A binder at this site must accommodate two kinds of chemistry: helices that mix nonpolar side chains with charged lysines, and an adjoining loop rich in glycine, asparagine and proline. The target is a nitrogen assimilation regulatory protein from Syntrophorhabdaceae, and the binder is a nanobody. All structures and outcomes here are computed predictions, with no binding measured.

Target sequence: MKDHGLSGGEINRLYKQVEGKLETIVEKLLVSKVNDNDNILQSVQLMMEKIFIASAMKIANNNITQASRLLGINRNTLSKKLKELGNGNPNPDNGR

Starting nanobody: EVQLVESGGGLVQAGGSLRLSCVASGITFPSFTMAWYRQPPGNERDWVATIIGDLPIYADSVKGRFTVSRDNAKNTLYLQMNSLEPEDTATYYCWDGDYNIWGQGTLVTVSS

In silico complex, binder last:
């Protein structure tokens, strides 16, 4: 294991950056809400989940066990999430 | 306005190969989630493959025969289809999961 990891101070700086940028983006998204059926919270949560899972799988070279360890979730949970992300079953008509 | 245009469909013999393309226009950033679906004649639309960032995910029926990939510089999603079977005959649709939009579809016919 090669330790090119970030220091505690560097890690804290990254969290502060995420905090600040996310707050600004979320406020803009919420102000721009067009109708009551827009679920901005759910949409952002799904986007973040996709980013974490895809990144962990890339870092782990598609090893699901290693990716689950990186994510802090068990392997069966990650396997289920991968299946759900693959086929979201979108409505082929324009929805209603 | 974001639009998707599929191409590359046609008639091919069983055992053959085709490569489908889906060009996205009207976007400023490559979409994180894109997918291929297909609709066999007289049947419901079935999931084929999804790419999330660089992570491909496949339906069991196509795993090992189909490869989804993307070229973000060209805003293009690809589906390489090998070892085609008559059961792969369908209209293939590109789906952009970020905008929740569909292309017009491209017809693939696999003859025996």
């Amino acid at each position: 294991m090669k330790d090119h990891g970030l220091s505690g101070g560097e890690i804290n700086r990254l969290y502060k950056q995420v905090e600040g940028k996310l707050e600004t983006i979320v406020e803009k998204l919420l102000v721009s809400k067009v109708n009551d059926n827009d679920n901005i919270l759910q949409s952002v949560q799904l986007m973040m989940e996709k980013i974490f899972i895809a990144s962990a799988m890339k870092i782990a070279n598609n090893n699901i066990t290693q990716a689950s360890r990186l994510l802090g979730i068990n392997r069966n949970t990650l396997s289920k999430k991968l299946k759900e992300l693959g086929n979201g079953n979108p409505n082929p008509d324009n929805g209603r | 306005e974001v639009q998707l245009v599929e191409s590359g469909g046609g008639l091919v013999q069983a055992g053959g190969s085709l490569r489908l393309s889906c060009v996205a226009s009207g976007i400023t950033f490559p979409s994180f989630t894109m997918a291929w679906y297909r609709q066999p004649p007289g049947n419901e639309r079935d999931w084929v493959a999804t790419i999330i960032g660089d992570l491909p995910i496949y339906a069991d029926s196509v795993k090992g025969r189909f490869t989804v990939s993307r070229d973000n510089a060209k805003n293009t999603l690809y589906l390489q289809m090998n070892s085609l079977e008559p059961e792969d005959t369908a209209t293939y649709y590109c789906w952009d999961g970020d905008y929740n939009i569909w292309g017009q579809g491209t017809l693939v016919t696999v003859s025996s």

Numbering is sequential along each chain, rather than by an antibody scheme. Mutations are always in the binder, and each candidate is built on and compared with the running best.

The first candidate, Asn100→Leu, changes a CDR3 residue that grazes target Pro90. It may render the binder more potent than the starting design, and it becomes the running best. Leu100 only brushes target Gly95 and Arg96, contacts too faint to explain the predicted gain.

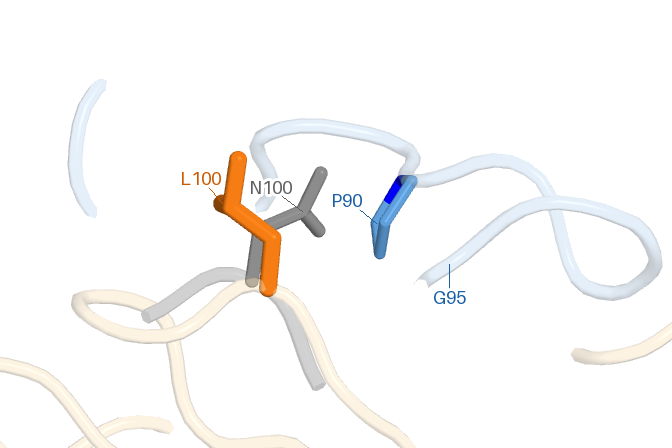
Asn100→Leu near target Pro90 and Gly95, with the old side chain gray, the new one orange and target residues blue. Here and below, any dashes link polar atoms that lie close in one sampled model; the text counts only contacts that most of the models share.

Thr50→Ser/Leu55→Val shortens two CDR2 side chains: Thr50 hydrogen-bonds to the backbone of target Gly86, and Leu55 rests on target Ala54 and Met57. Judged against the running best, the pair confers greatly diminished predicted binding. No reliable pose emerges. Lost nonpolar contact is plausible, but neither mutation can be singled out.

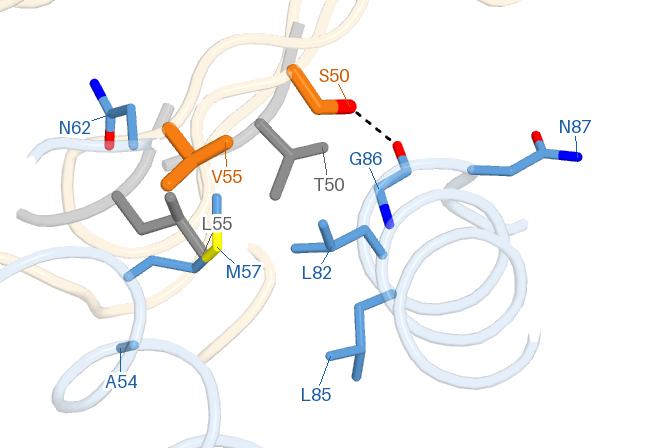
Thr50→Ser/Leu55→Val, with target Ala54, Met57, Leu85 and Gly86.

Phe32→Ser/Trp95→Lys replaces a CDR1 ring lying against target Lys50 and Ile51 and a ring covering target Pro90. Predicted binding is far down versus the running best. The binder has no dependable placement, perhaps because polar side chains cannot replace the broad faces these rings offer.

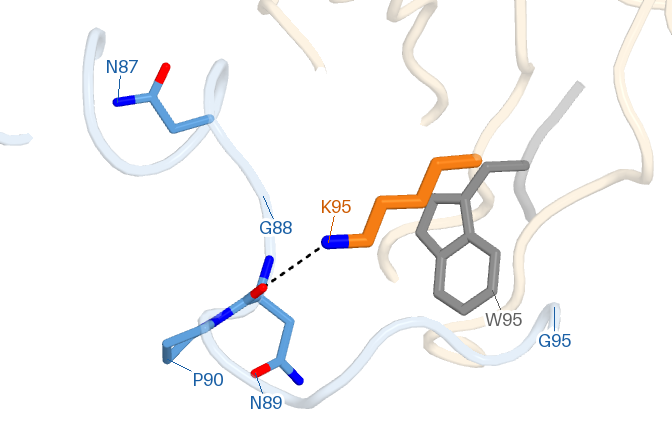
Trp95→Lys beside the target loop, including Asn87 and Pro90.

If Leu55→Phe is made at the contact with target Ala54 and Met57, modelled binding goes down sharply. The complex becomes uncertain. Since phenylalanine is also nonpolar, shape probably matters here as well as hydrophobicity.

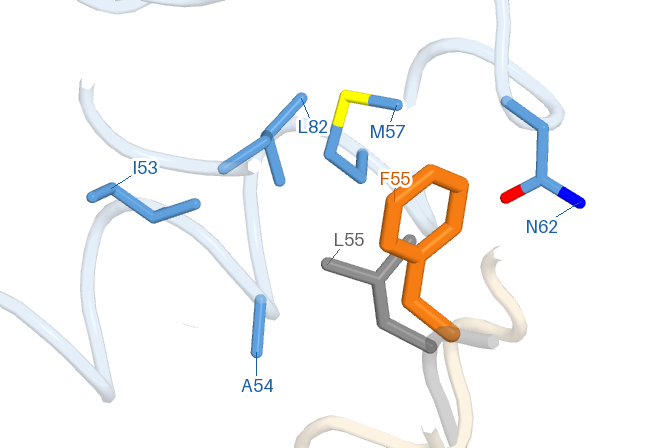
Leu55→Phe near target Ile53, Ala54 and Met57.

Thr33→Lys/Tyr99→Thr alters a CDR1 hydrogen-bond partner of target Lys50 and a CDR3 residue with no stable contact. With both, the binder appears in the model to bind much less tightly, and no trustworthy pose remains. Placing one lysine near another could be repulsive, although the mutations are not separated.

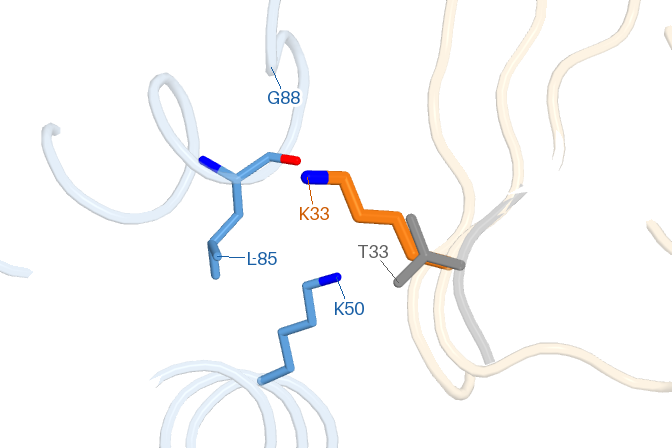
Thr33→Lys laid onto the earlier design's pose, with target Lys50, Leu85 and Gly88.

Phe32→Trp enlarges the ring against target Lys50 and Ile51. It may render the binder less potent than the running best. Trp32 merely skims target Lys50 and Ala54. Elsewhere, binder Asp60 gains a salt bridge to target Lys83, while binder Trp102 loses its hydrogen bond to the backbone of target Asn91. The larger ring may fit poorly and shift the whole binder.

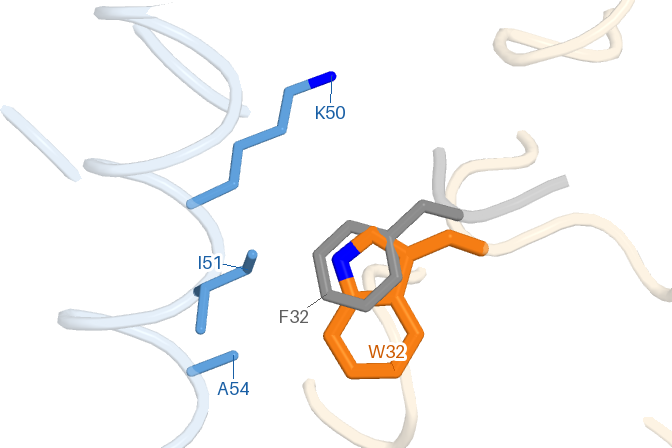
Phe32→Trp beside target Lys50, Ile51 and Ala54.

Tyr99→Met changes a side chain with no lasting target contact. Judged against the running best, it confers essentially no change in predicted binding and is not retained. Methionine likewise stays clear of the target, which probably explains the indifference.

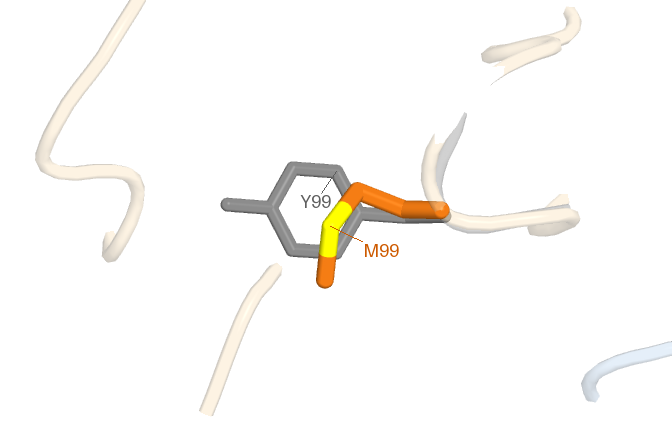
Tyr99→Met, with no target residue close enough to draw.

Leu55→His revisits the contact with target Ala54 and Met57. Computed binding is far down versus the running best, with no credible pose. Like phenylalanine, histidine substitutes a flat ring for leucine's branched tip, and its polarity may further ill suit this nonpolar patch.

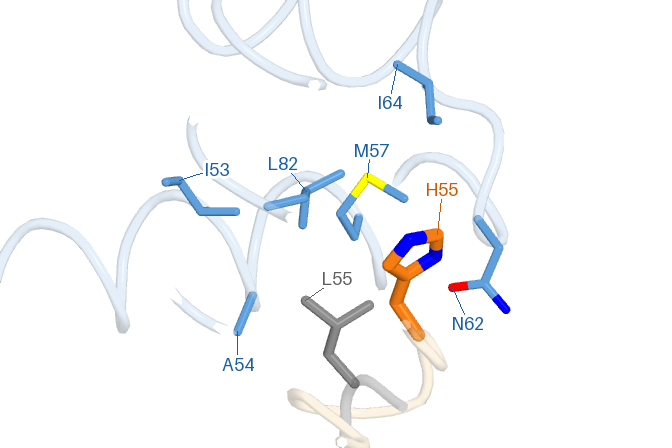
Leu55→His near target Ala54, Met57 and Asn62.

If Tyr99→Lys puts a charge on this noncontacting position, predicted binding stays about level, and the running best keeps tyrosine. Lys99 also finds no consistent partner, suggesting that the position lies outside the interface.

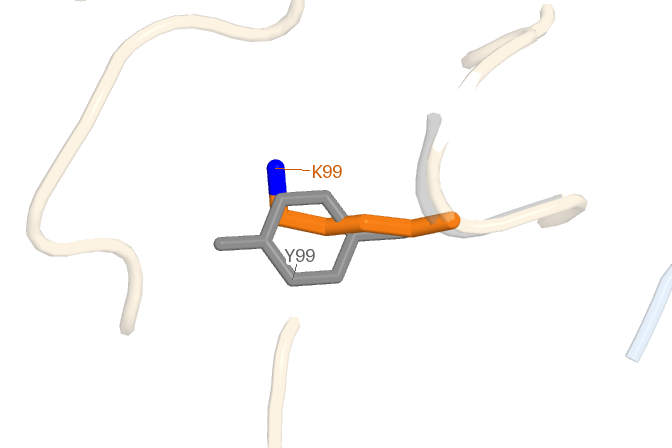
Tyr99→Lys, with no target residue near enough to show.

Ile52→Pro changes a CDR2 residue nestled against target Lys50 and Leu85. With it, the binder is predicted to bind far less tightly. The model cannot settle on a complex. Proline may both give up isoleucine's nonpolar reach and distort the backbone.

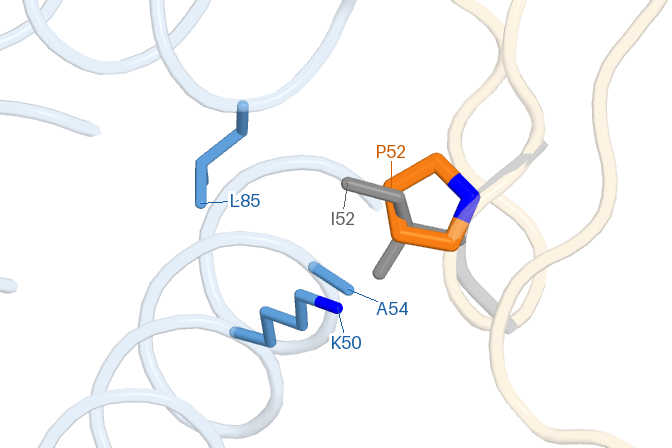
Ile52→Pro laid onto the earlier design's pose, with target Lys50, Ala54 and Leu85.

Phe29→Glu/Phe32→Tyr alters a CDR1 residue without steady contact and the ring against target Lys50 and Ile51. The pair may render the binder more potent, and it joins Leu100 in the new running best. Tyr32 keeps the same partners, while Glu29 remains unengaged. Tyrosine preserves the ring's shape and glutamate might suit a lysine-bearing surface, but the contacts do not explain the predicted gain or assign it to either mutation.

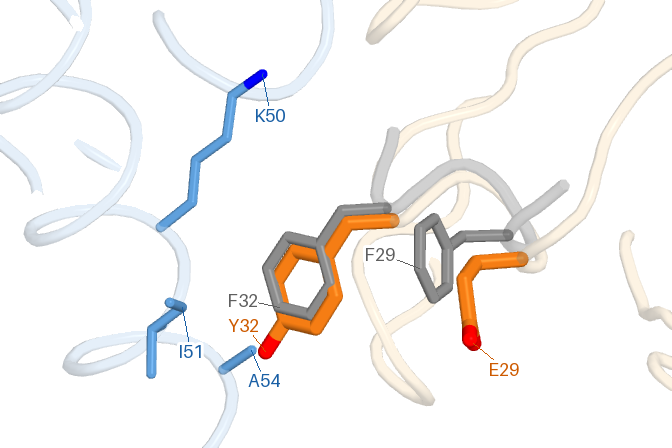
Phe29→Glu/Phe32→Tyr, with target Lys50, Ile51 and Ala54.

Ile57→Pro changes the CDR2 residue lying on target Leu82, Leu85 and Gly86. Judged against the running best, it confers severely diminished predicted binding. No well-defined pose results, possibly because proline covers these leucines poorly and removes a backbone hydrogen-bond donor.

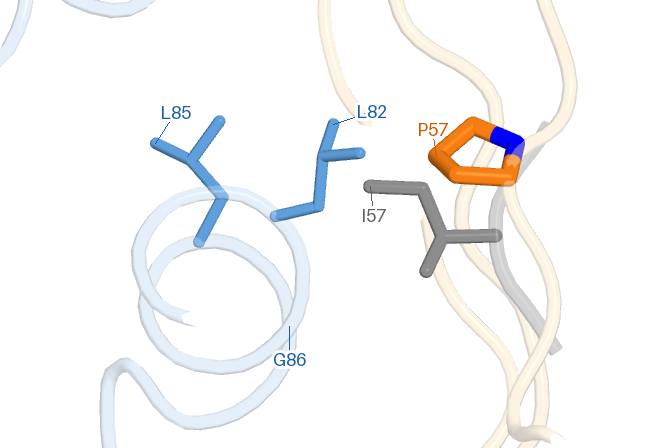
Ile57→Pro beside target Leu82, Leu85 and Gly86.

Asp54→Glu/Ile57→Leu lengthens the acid that forms a salt bridge with target Lys58 and moves the branch point of the residue on target Leu82, Leu85 and Gly86. Modelled binding is far down versus the running best, and the placement is unreliable. Both mutations conserve chemistry, so geometry is the likely difficulty.

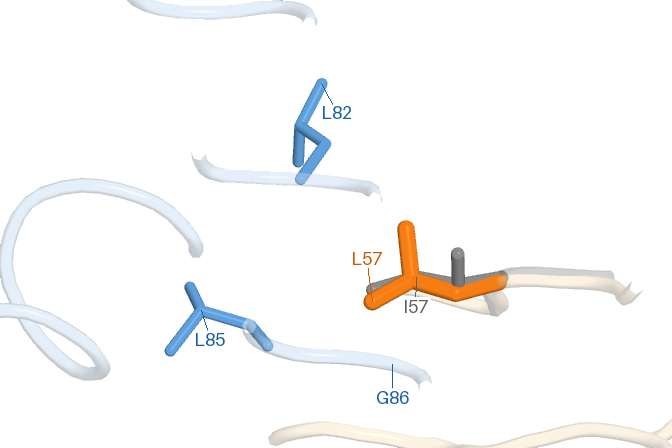
Ile57→Leu, from the Asp54→Glu/Ile57→Leu candidate, with target Leu82, Leu85 and Gly86.

Ile57→Leu/Leu100→Asn combines the same mutation at the leucine patch with reversal of a residue that grazes target Gly95. If both are made, predicted binding goes down. Leu57 retains isoleucine's partners, and Asn100 lightly touches target Pro90 and Asn91. Undoing the earlier gain at position 100 could account for the decline. Because Leu57 permits a pose here, suspicion for the preceding result falls on Glu54, though it is never tested alone.

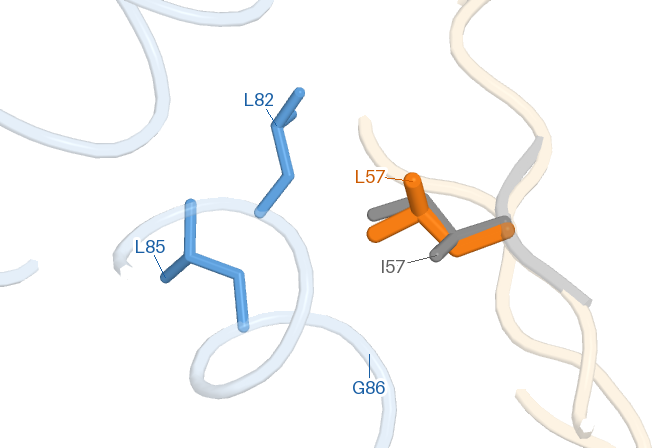
Ile57→Leu, from the Ile57→Leu/Leu100→Asn candidate, with target Leu82, Leu85 and Gly86.

With Ile52→Arg at the contact with target Lys50 and Leu85, the binder appears in the model to bind much less tightly. No convincing pose is found. A long cation probably suits neither the leucine nor the like-charged lysine, and, as with proline, isoleucine's fit would be lost.

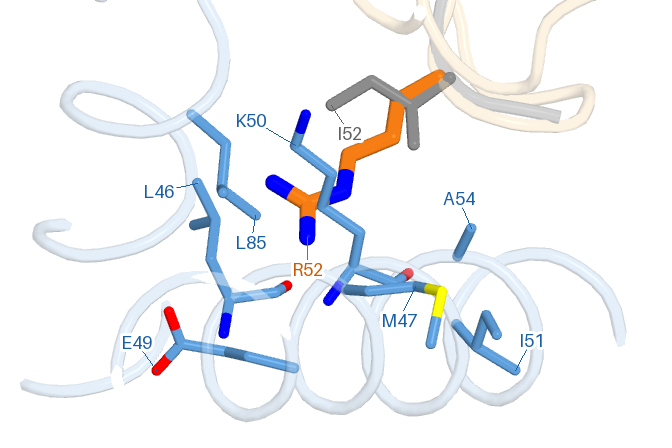
Ile52→Arg laid onto the earlier design's pose, with target residues including Lys50, Ala54 and Leu85.

Tyr32→Asn/Ile101→Val replaces the ring on target Lys50 and Ile51 and trims a CDR3 residue without persistent contact. The pair may render the binder far less potent than the running best. Its position on the target is unresolved. Loss of the ring is the likelier cause, echoing the Ser32 candidate, but both carry a second mutation.

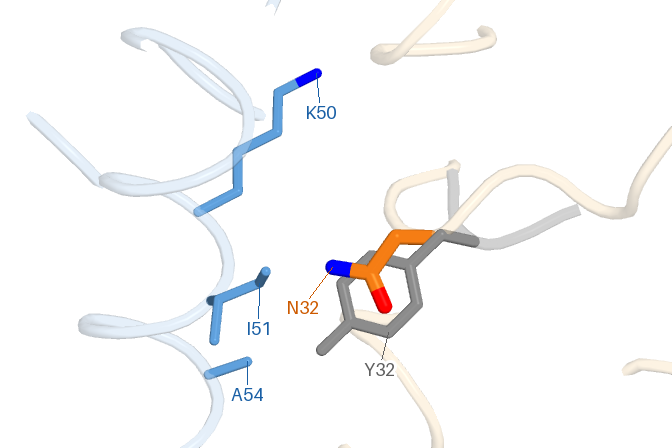
Tyr32→Asn beside target Lys50, Ile51 and Ala54.

The best design overall carries Phe29→Glu/Phe32→Tyr/Asn100→Leu. Its predicted binding is far better than that of the starting nanobody, and its modelled interface is moderately confident.

Final nanobody: EVQLVESGGGLVQAGGSLRLSCVASGITEPSYTMAWYRQPPGNERDWVATIIGDLPIYADSVKGRFTVSRDNAKNTLYLQMNSLEPEDTATYYCWDGDYLIWGQGTLVTVSS

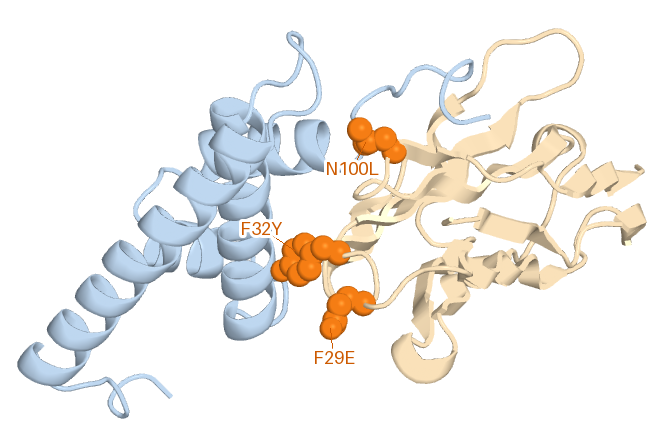
The final complex, with the target pale blue, the binder pale orange and side chains that differ from the start as orange spheres.

On the target's helices, the predictions favor closely fitted nonpolar side chains: tyrosine or phenylalanine at binder position 32 against target Lys50 and Ile51, Ile52 against target Lys50 and Leu85, Leu55 against target Ala54 and Met57, and Ile57 against target Leu82, Leu85 and Gly86. Short polar partners accompany them, with binder Thr33 and Thr50 hydrogen-bonding to target Lys50 and the Gly86 backbone, respectively, and binder Asp54 pairing with target Lys58.

From Gly86 to Pro92, the target meets binder Trp95 and the framework residues Tyr37, Arg45, Trp47 and Trp102, a largely aromatic surface whose framework part remains untested. Leucine is favored over asparagine at binder position 100, Glu29 is supported only alongside Tyr32, and position 99 tolerates methionine or lysine. The predictions disfavor tryptophan at 32, aromatic rings at 55, proline at 52 or 57, and arginine at 52. On the weaker evidence of paired mutations, they also discourage small polar residues at 32, lysine at 33 or 95, a longer acid at 54, and shortening 50 and 55 together.